The target is the bacterial cytochrome c maturation protein CcmE.

Target sequence: MMRLRARYWLGGLALGGFIALGISALESTAVPYVSIGEAVRSGARVQVKGTWVREIPPVYESQANLFRFVLQDEHGDRIPVVYAGAKPNNFELAESIVVRGRVIQGELHAEHILMKCPSKYEGGAPLPQ

Starting nanobody, numbered sequentially along its chain: QVQLQESGGGSVQPGGSLTLSCAASGYTLAFYDMGWFRQAPGKENEGVAAIRAGGGRTTYADSVKGRFTISRDNAKDTVYLRMNSLKPEDTAIYYCASGIWFYSRSGYYIYWGQGTQVTVSS

Modelled complex:
Amino acid sequence: MMRLRARYWLGGLALGGFIALGISALESTAVPYVSIGEAVRSGARVQVKGTWVREIPPVYESQANLFRFVLQDEHGDRIPVVYAGAKPNNFELAESIVVRGRVIQGELHAEHILMKCPSKYEGGAPLPQ
Amino acid sequence: QVQLQESGGGSVQPGGSLTLSCAASGYTLAFYDMGWFRQAPGKENEGVAAIRAGGGRTTYADSVKGRFTISRDNAKDTVYLRMNSLKPEDTAIYYCASGIWFYSRSGYYIYWGQGTQVTVSS
Repeated sequence: MMRLRARYWLGGLALGGFIALGISALESTAVPYVSIGEAVRSGARVQVKGTWVREIPPVYESQANLFRFVLQDEHGDRIPVVYAGAKPNNFELAESIVVRGRVIQGELHAEHILMKCPSKYEGGAPLPQ
Repeated sequence: QVQLQESGGGSVQPGGSLTLSCAASGYTLAFYDMGWFRQAPGKENEGVAAIRAGGGRTTYADSVKGRFTISRDNAKDTVYLRMNSLKPEDTAIYYCASGIWFYSRSGYYIYWGQGTQVTVSS
């Protein structure tokens, strides 16, 4: 009955593969919230919460399809943000912005821009309970 | 690639004036804090003047306050340092720098020019 050792070996490989996939999925979803200073120092994929600096108008570079603005965090530090895409809808109305990305050479390169807008500007309220 | 190039240095007699220019290429200068630094022979690099991206606020070292003026022209991607009432102790290599804005003013300056010599002697 040599098939029992083969079953354990195959089960071990399957379990090991599943654990590795689970670890990879957790790492890809666990992006920490950090200050601009921490983002600059680490260079890692992070999330930075802040607001748009209205004194510096945002720029859309149509030739490169790049949207640029300056983000200010809760500590008052500022960093230029670069996003490969158009200006998000309602960008100027956002109460707060979360940028997920990494800092490269003094710029926060955004993968995603998440915005919290005033509730009166949210589309489609849910049906009443 | 980001480049900063200083110009306008030279020799001048005490009491004279010079205006330094710093031309930026490869980025939008309006988004960054800009500063001028100097290094005299045998001395450490010191901050001379800075101008913020937002609001255009300026700061100066005590040794140059009232004599030097920093300004920017974002349409030309250029920063200026107008130096009046120059003294021999202003003799140094002057560097333009750009960086991200930190509330502390401790200077997170990422890009630096190659420098321009200013000499004040009789």

All structures and outcomes here come from a predictive model, and none has been tested experimentally.

## Trial 1: position 108

In the starting design, our first baseline, the binder's Y108 in CDR3 rests against V40 on a target helix. What does a larger ring, Y108→W, do here?

Prediction: Predicted affinity is lower, and the baseline stays. The model cannot place the variant reliably, so its contacts are unknown. Tryptophan's double ring may be too bulky for the spot beside the helix.

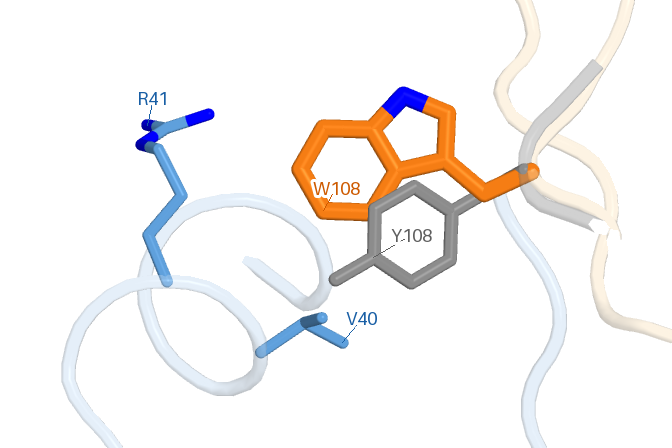
Y108→W near the target's V40 and R41, with the old side chain gray, the new one orange and target residues blue. The close-ups each come from a single predicted structure, whose polar contacts are dashed; a bond that most other predictions lack is treated as absent in the text.

## Trial 2: positions 100 and 110

Also in CDR3, I100 lies against the target's I79 and G106, while I110 only grazes the target's Q105 and G106. How do I100→P and I110→T fare together?

Prediction: The pair lowers predicted affinity and is dropped. No dependable pose emerges. Proline restricts the backbone and threonine offers less nonpolar surface, so either could disturb the packing.

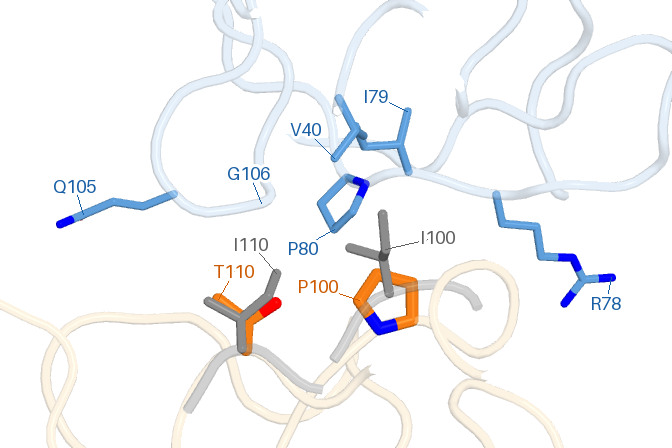
I100→P and I110→T near the target's I79, Q105 and G106.

## Trial 3: positions 32 and 55

The binder's Y32, in CDR1, touches the target's P80 and hydrogen-bonds to its E107. G55, in CDR2, brushes the target's E55. What follows from Y32→R with G55→R?

Prediction: Predicted affinity falls, leaving the baseline unchanged. The pose is uncertain, so there is no evidence that either arginine pairs with a glutamate. Losing a ring beside the target's proline, or crowding the space glycine left open, might outweigh any charge attraction.

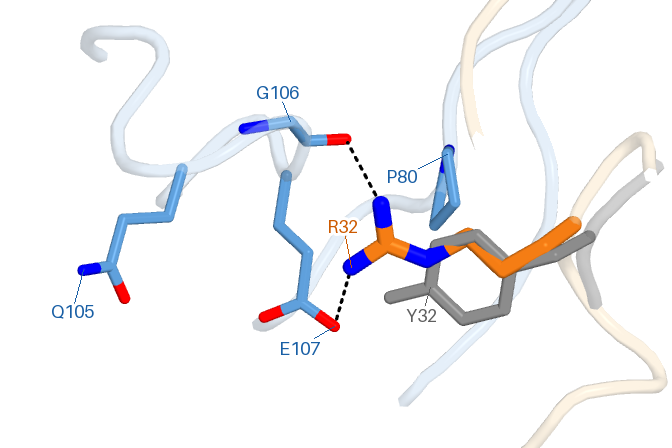
Y32→R with the target's P80 and E107.

## Trial 4: position 32

Y32→H exchanges the tyrosine that meets the target's P80 and E107 for a smaller polar ring. Does predicted affinity change?

Prediction: It is higher, and this variant becomes the baseline. H32 fits against both target residues, although the hydrogen bond is gone. The binder's F102 also gains contact with the target's I36 and V40. The hydrogen bond appears dispensable, and a compact ring may let the neighbouring loops settle closer.

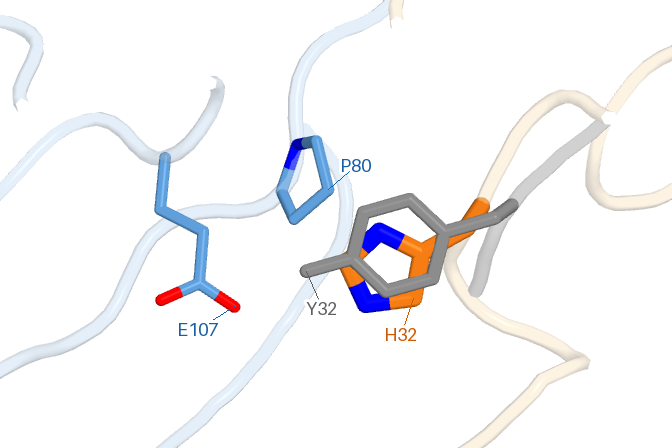
Y32→H beside the target's P80 and E107.

## Trial 5: position 31

The binder's F31, in CDR1, sits on a patch formed by the target's I56, V59, R68, F69, V70 and P80, mostly strand residues. What happens with F31→L, which is hydrophobic but not aromatic?

Prediction: Predicted affinity is much lower, so F31 stays. The model finds no convincing placement. Leucine probably cannot cover as much of this largely nonpolar patch as a broad, flat ring.

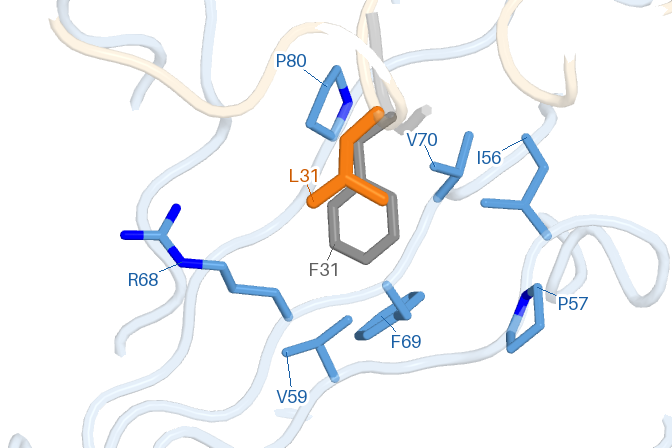
F31→L at the target patch around I56, V59, R68 and V70.

## Trial 6: positions 30 and 31

The binder's A30 makes only glancing contact with the target's I56, at the edge of the patch under F31. What if A30→S accompanies F31→L?

Prediction: A steep drop in predicted affinity rules the pair out. The pose is again unresolved. Leucine alone has a similar effect, so the missing ring is the likely cause, with no sign that serine compensates.

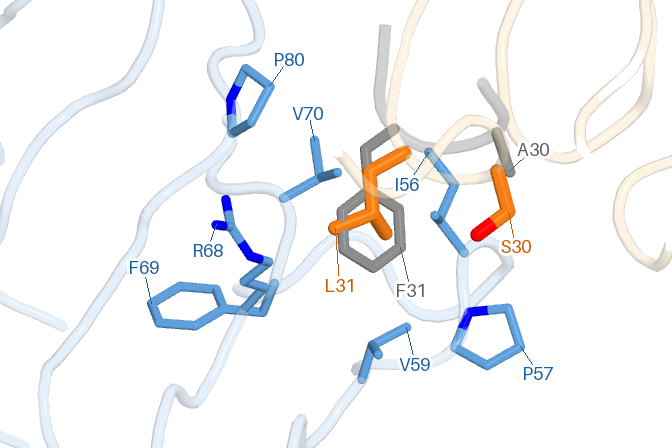
A30→S and F31→L near the target's I56, V59 and V70.

## Trial 7: positions 52 and 54

In CDR2, R52 hydrogen-bonds to the backbone of the target's G76 and lies along the target's R78, despite their shared positive charge. G54 skims the target's I56. How does the design respond to R52→W with G54→E?

Prediction: Predicted affinity is far lower, and the baseline holds. No trustworthy pose is available. Removing the like charge may be worth less than arginine's hydrogen bond, or glutamate may fit poorly beside the nonpolar isoleucine. This trial cannot separate the two.

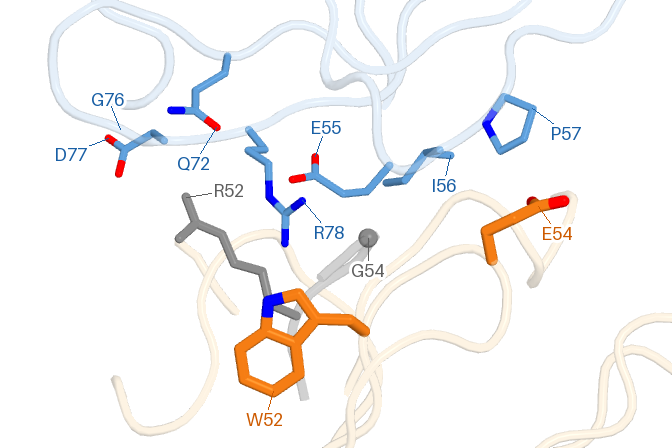
R52→W and G54→E near the target's I56, G76 and R78.

## Trial 8: positions 103 and 109

The binder's Y103 hydrogen-bonds through its backbone to the target's D77, while Y109 has no lasting target contact. What do Y103→I and Y109→P do to this CDR3?

Prediction: Together they raise predicted affinity, and both enter the baseline. I103 keeps the backbone bond and adds packing against the target's D77. P109 makes no consistent contact, and F31 loses touch with the target's P80. The added packing or a loop stiffened by proline could explain the gain, but neither replacement is tested alone.

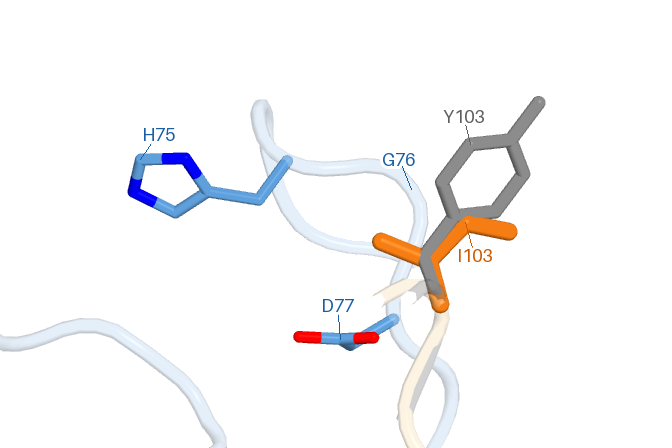
Y103→I beside the target's H75, G76 and D77.

## Trial 9: position 31

With CDR3 altered, the binder's F31 touches the target's I56, V59, R68, F69 and V70. How does F31→L fare in this setting?

Prediction: The variant has much lower predicted affinity and is set aside. This time a pose is available: L31 reaches the target's R68 and V70 but misses I56, V59 and F69. That supports the idea that the patch needs the ring's breadth.

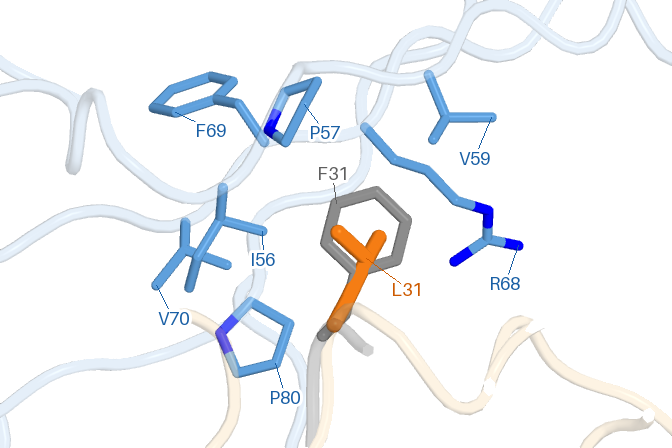
F31→L with the target's I56, V59, R68, F69 and V70.

## Trial 10: position 108

Y108→K puts a flexible, positively charged side chain where the binder's tyrosine meets the target's V40. What is the effect?

Prediction: Predicted affinity drops sharply, and Y108 is retained. K108 forms no stable contact with the target. Valine offers nothing to a charge, and the target's nearby R41 might repel it. Since tryptophan also does worse, this site seems to suit a ring of tyrosine's size.

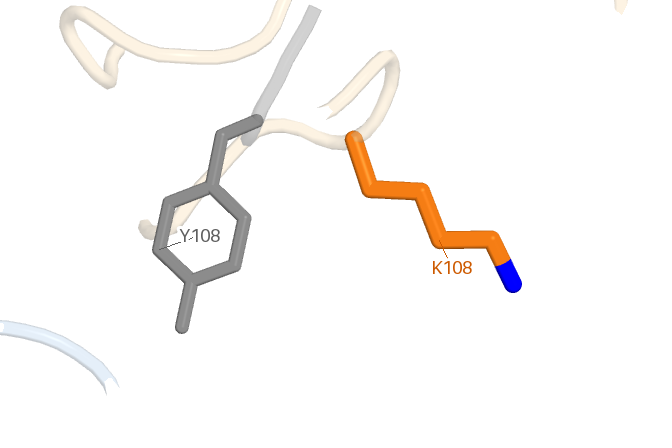
Y108→K, with the old binder laid onto the new pose and no target residue near enough to draw.

## Trial 11: positions 30 and 31

The binder's A30 still brushes the target's I56, and F31 still covers the adjoining patch. What comes of A30→S with F31→L on the present baseline?

Prediction: Predicted affinity is lower, so neither is kept. S30 grazes the target's I56 as alanine did, and L31 holds only R68 and V70. The binder's I100 gains contact with the target's V40, which may be why the loss is milder than with leucine alone.

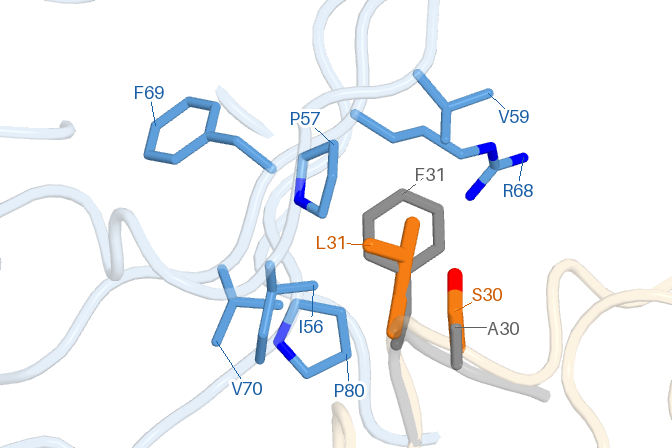
A30→S and F31→L near the target's I56, R68 and V70.

## Trial 12: position 31

F31→I presents a side chain that branches near the backbone to the target's I56, V59, R68, F69 and V70. How does it compare with the ring?

Prediction: Isoleucine gives far lower predicted affinity, and the baseline stands. The model settles on no clear pose. Like leucine, isoleucine probably lacks the reach and flat face to span the patch.

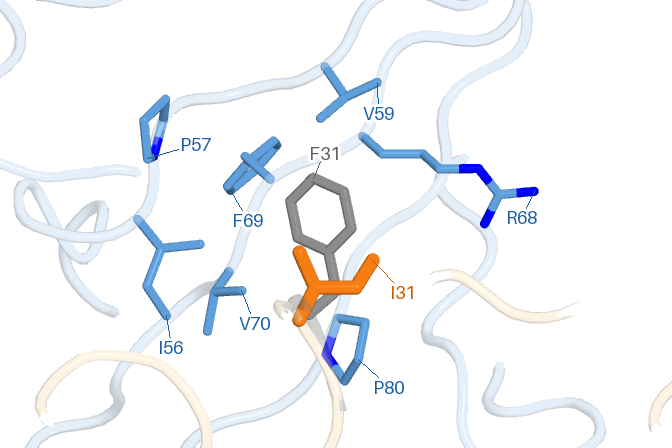
F31→I at the target patch around I56, V59, R68 and V70.

## Trial 13: positions 29 and 101

Neither the binder's L29 in CDR1 nor its W101 in CDR3 holds a steady target contact in this baseline, though W101 touched the target's D77 at the start. What do L29→F and W101→L bring?

Prediction: Predicted affinity is much higher, making this the new baseline. L101 nestles against I36, G37 and V40 on the target helix and against D77, while F29 has no regular target contact. The binder's F31 regains the target's P80, A53 packs against its R78, and Y108 reaches its G106. Meanwhile, H32 leaves the target's P80 and E107, and F102 leaves its I36.

Leucine plausibly fits by the helix where tryptophan was too large. However, F29 could contribute by shaping CDR1, so the credit cannot be assigned.

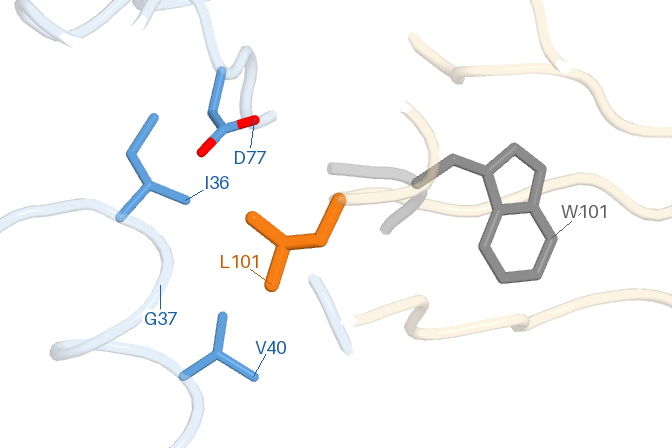
W101→L with the target's I36, G37, V40 and D77.

## Trial 14: positions 31 and 103

The binder's F31 now spans the target's I56, V59, R68, F69, V70 and P80, while I103 no longer has a persistent contact. What results from F31→L with I103→G?

Prediction: The pair is discarded, with far lower predicted affinity. L31 keeps only the target's R68 and V70, G103 makes no steady contact, and the pose shifts. The binder's H32 and I100 pick up the target's P80, and I110 its Q105. But A53 loses its backbone hydrogen bond and packing with the target's R78, and L101 loses the target's G37. Losing the ring probably explains much of this, though glycine may also loosen CDR3.

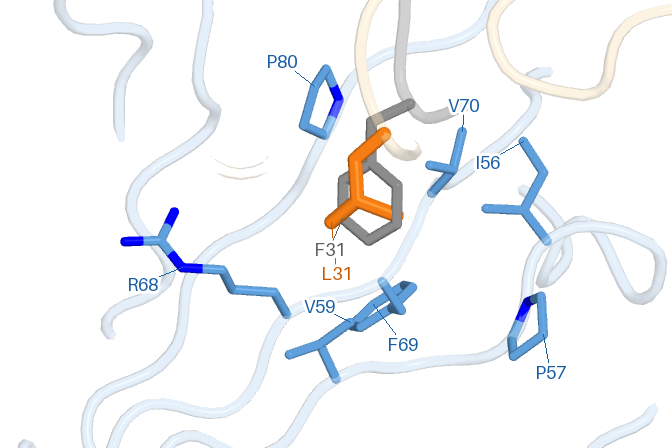
F31→L among the target's I56, V59, R68, V70 and P80.

## Trial 15: position 31

F31→G removes the binder side chain that covers the target patch around V59 and V70. How does the design fare?

Prediction: Predicted affinity plunges, and F31 remains. No reliable pose is found. Glycine presumably leaves the patch bare and makes CDR1 more flexible.

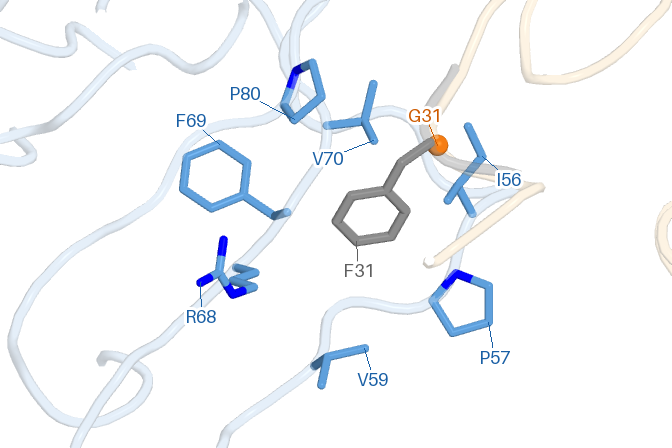
F31→G, with the variant laid onto the earlier design's pose near the target's I56, V59, R68 and V70.

## What the predictions favor

The best design comes from trial 13 and carries L29→F, Y32→H, W101→L, Y103→I and Y109→P. Its predicted affinity is much higher than the starting design's, and its interface is modelled with confidence.

Final sequence: QVQLQESGGGSVQPGGSLTLSCAASGYTFAFHDMGWFRQAPGKENEGVAAIRAGGGRTTYADSVKGRFTISRDNAKDTVYLRMNSLKPEDTAIYYCASGILFISRSGYPIYWGQGTQVTVSS

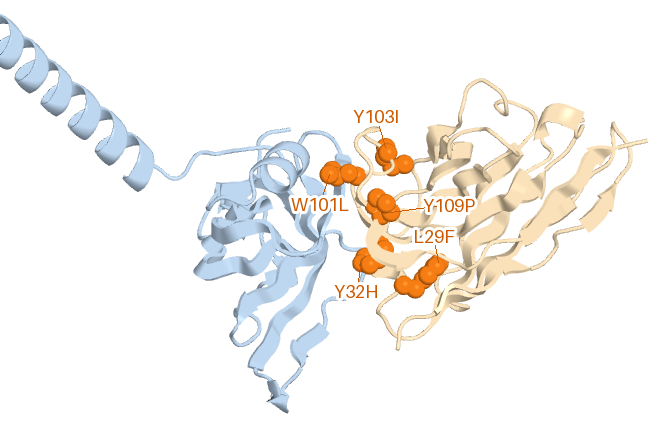
The final complex, with the target pale blue, the binder pale orange and side chains that differ from the start as orange spheres.

Most clearly, the predictions favor phenylalanine at binder position 31, spread over the target's I56, V59, R68, F69, V70 and P80. Near the target's helix, they favor a medium-sized hydrophobic residue at 101 and tyrosine at 108, with the binder's I100 and I110 meeting the target's G106 nearby. At binder position 32, histidine is preferred to tyrosine, although its own contacts do not persist.

Along the target's strand, the model places hydrogen bonds from the binder's R52, A53 and S104 to the target's G76, R78 and D77, respectively. These look worth preserving, though none is tested alone.

The predictions disfavor leucine, isoleucine or glycine at binder position 31, and tryptophan or lysine at 108. With less certainty, because they come in pairs, they also argue against proline at 100, tryptophan at 52 and charged replacements for the CDR2 glycines at 54 and 55.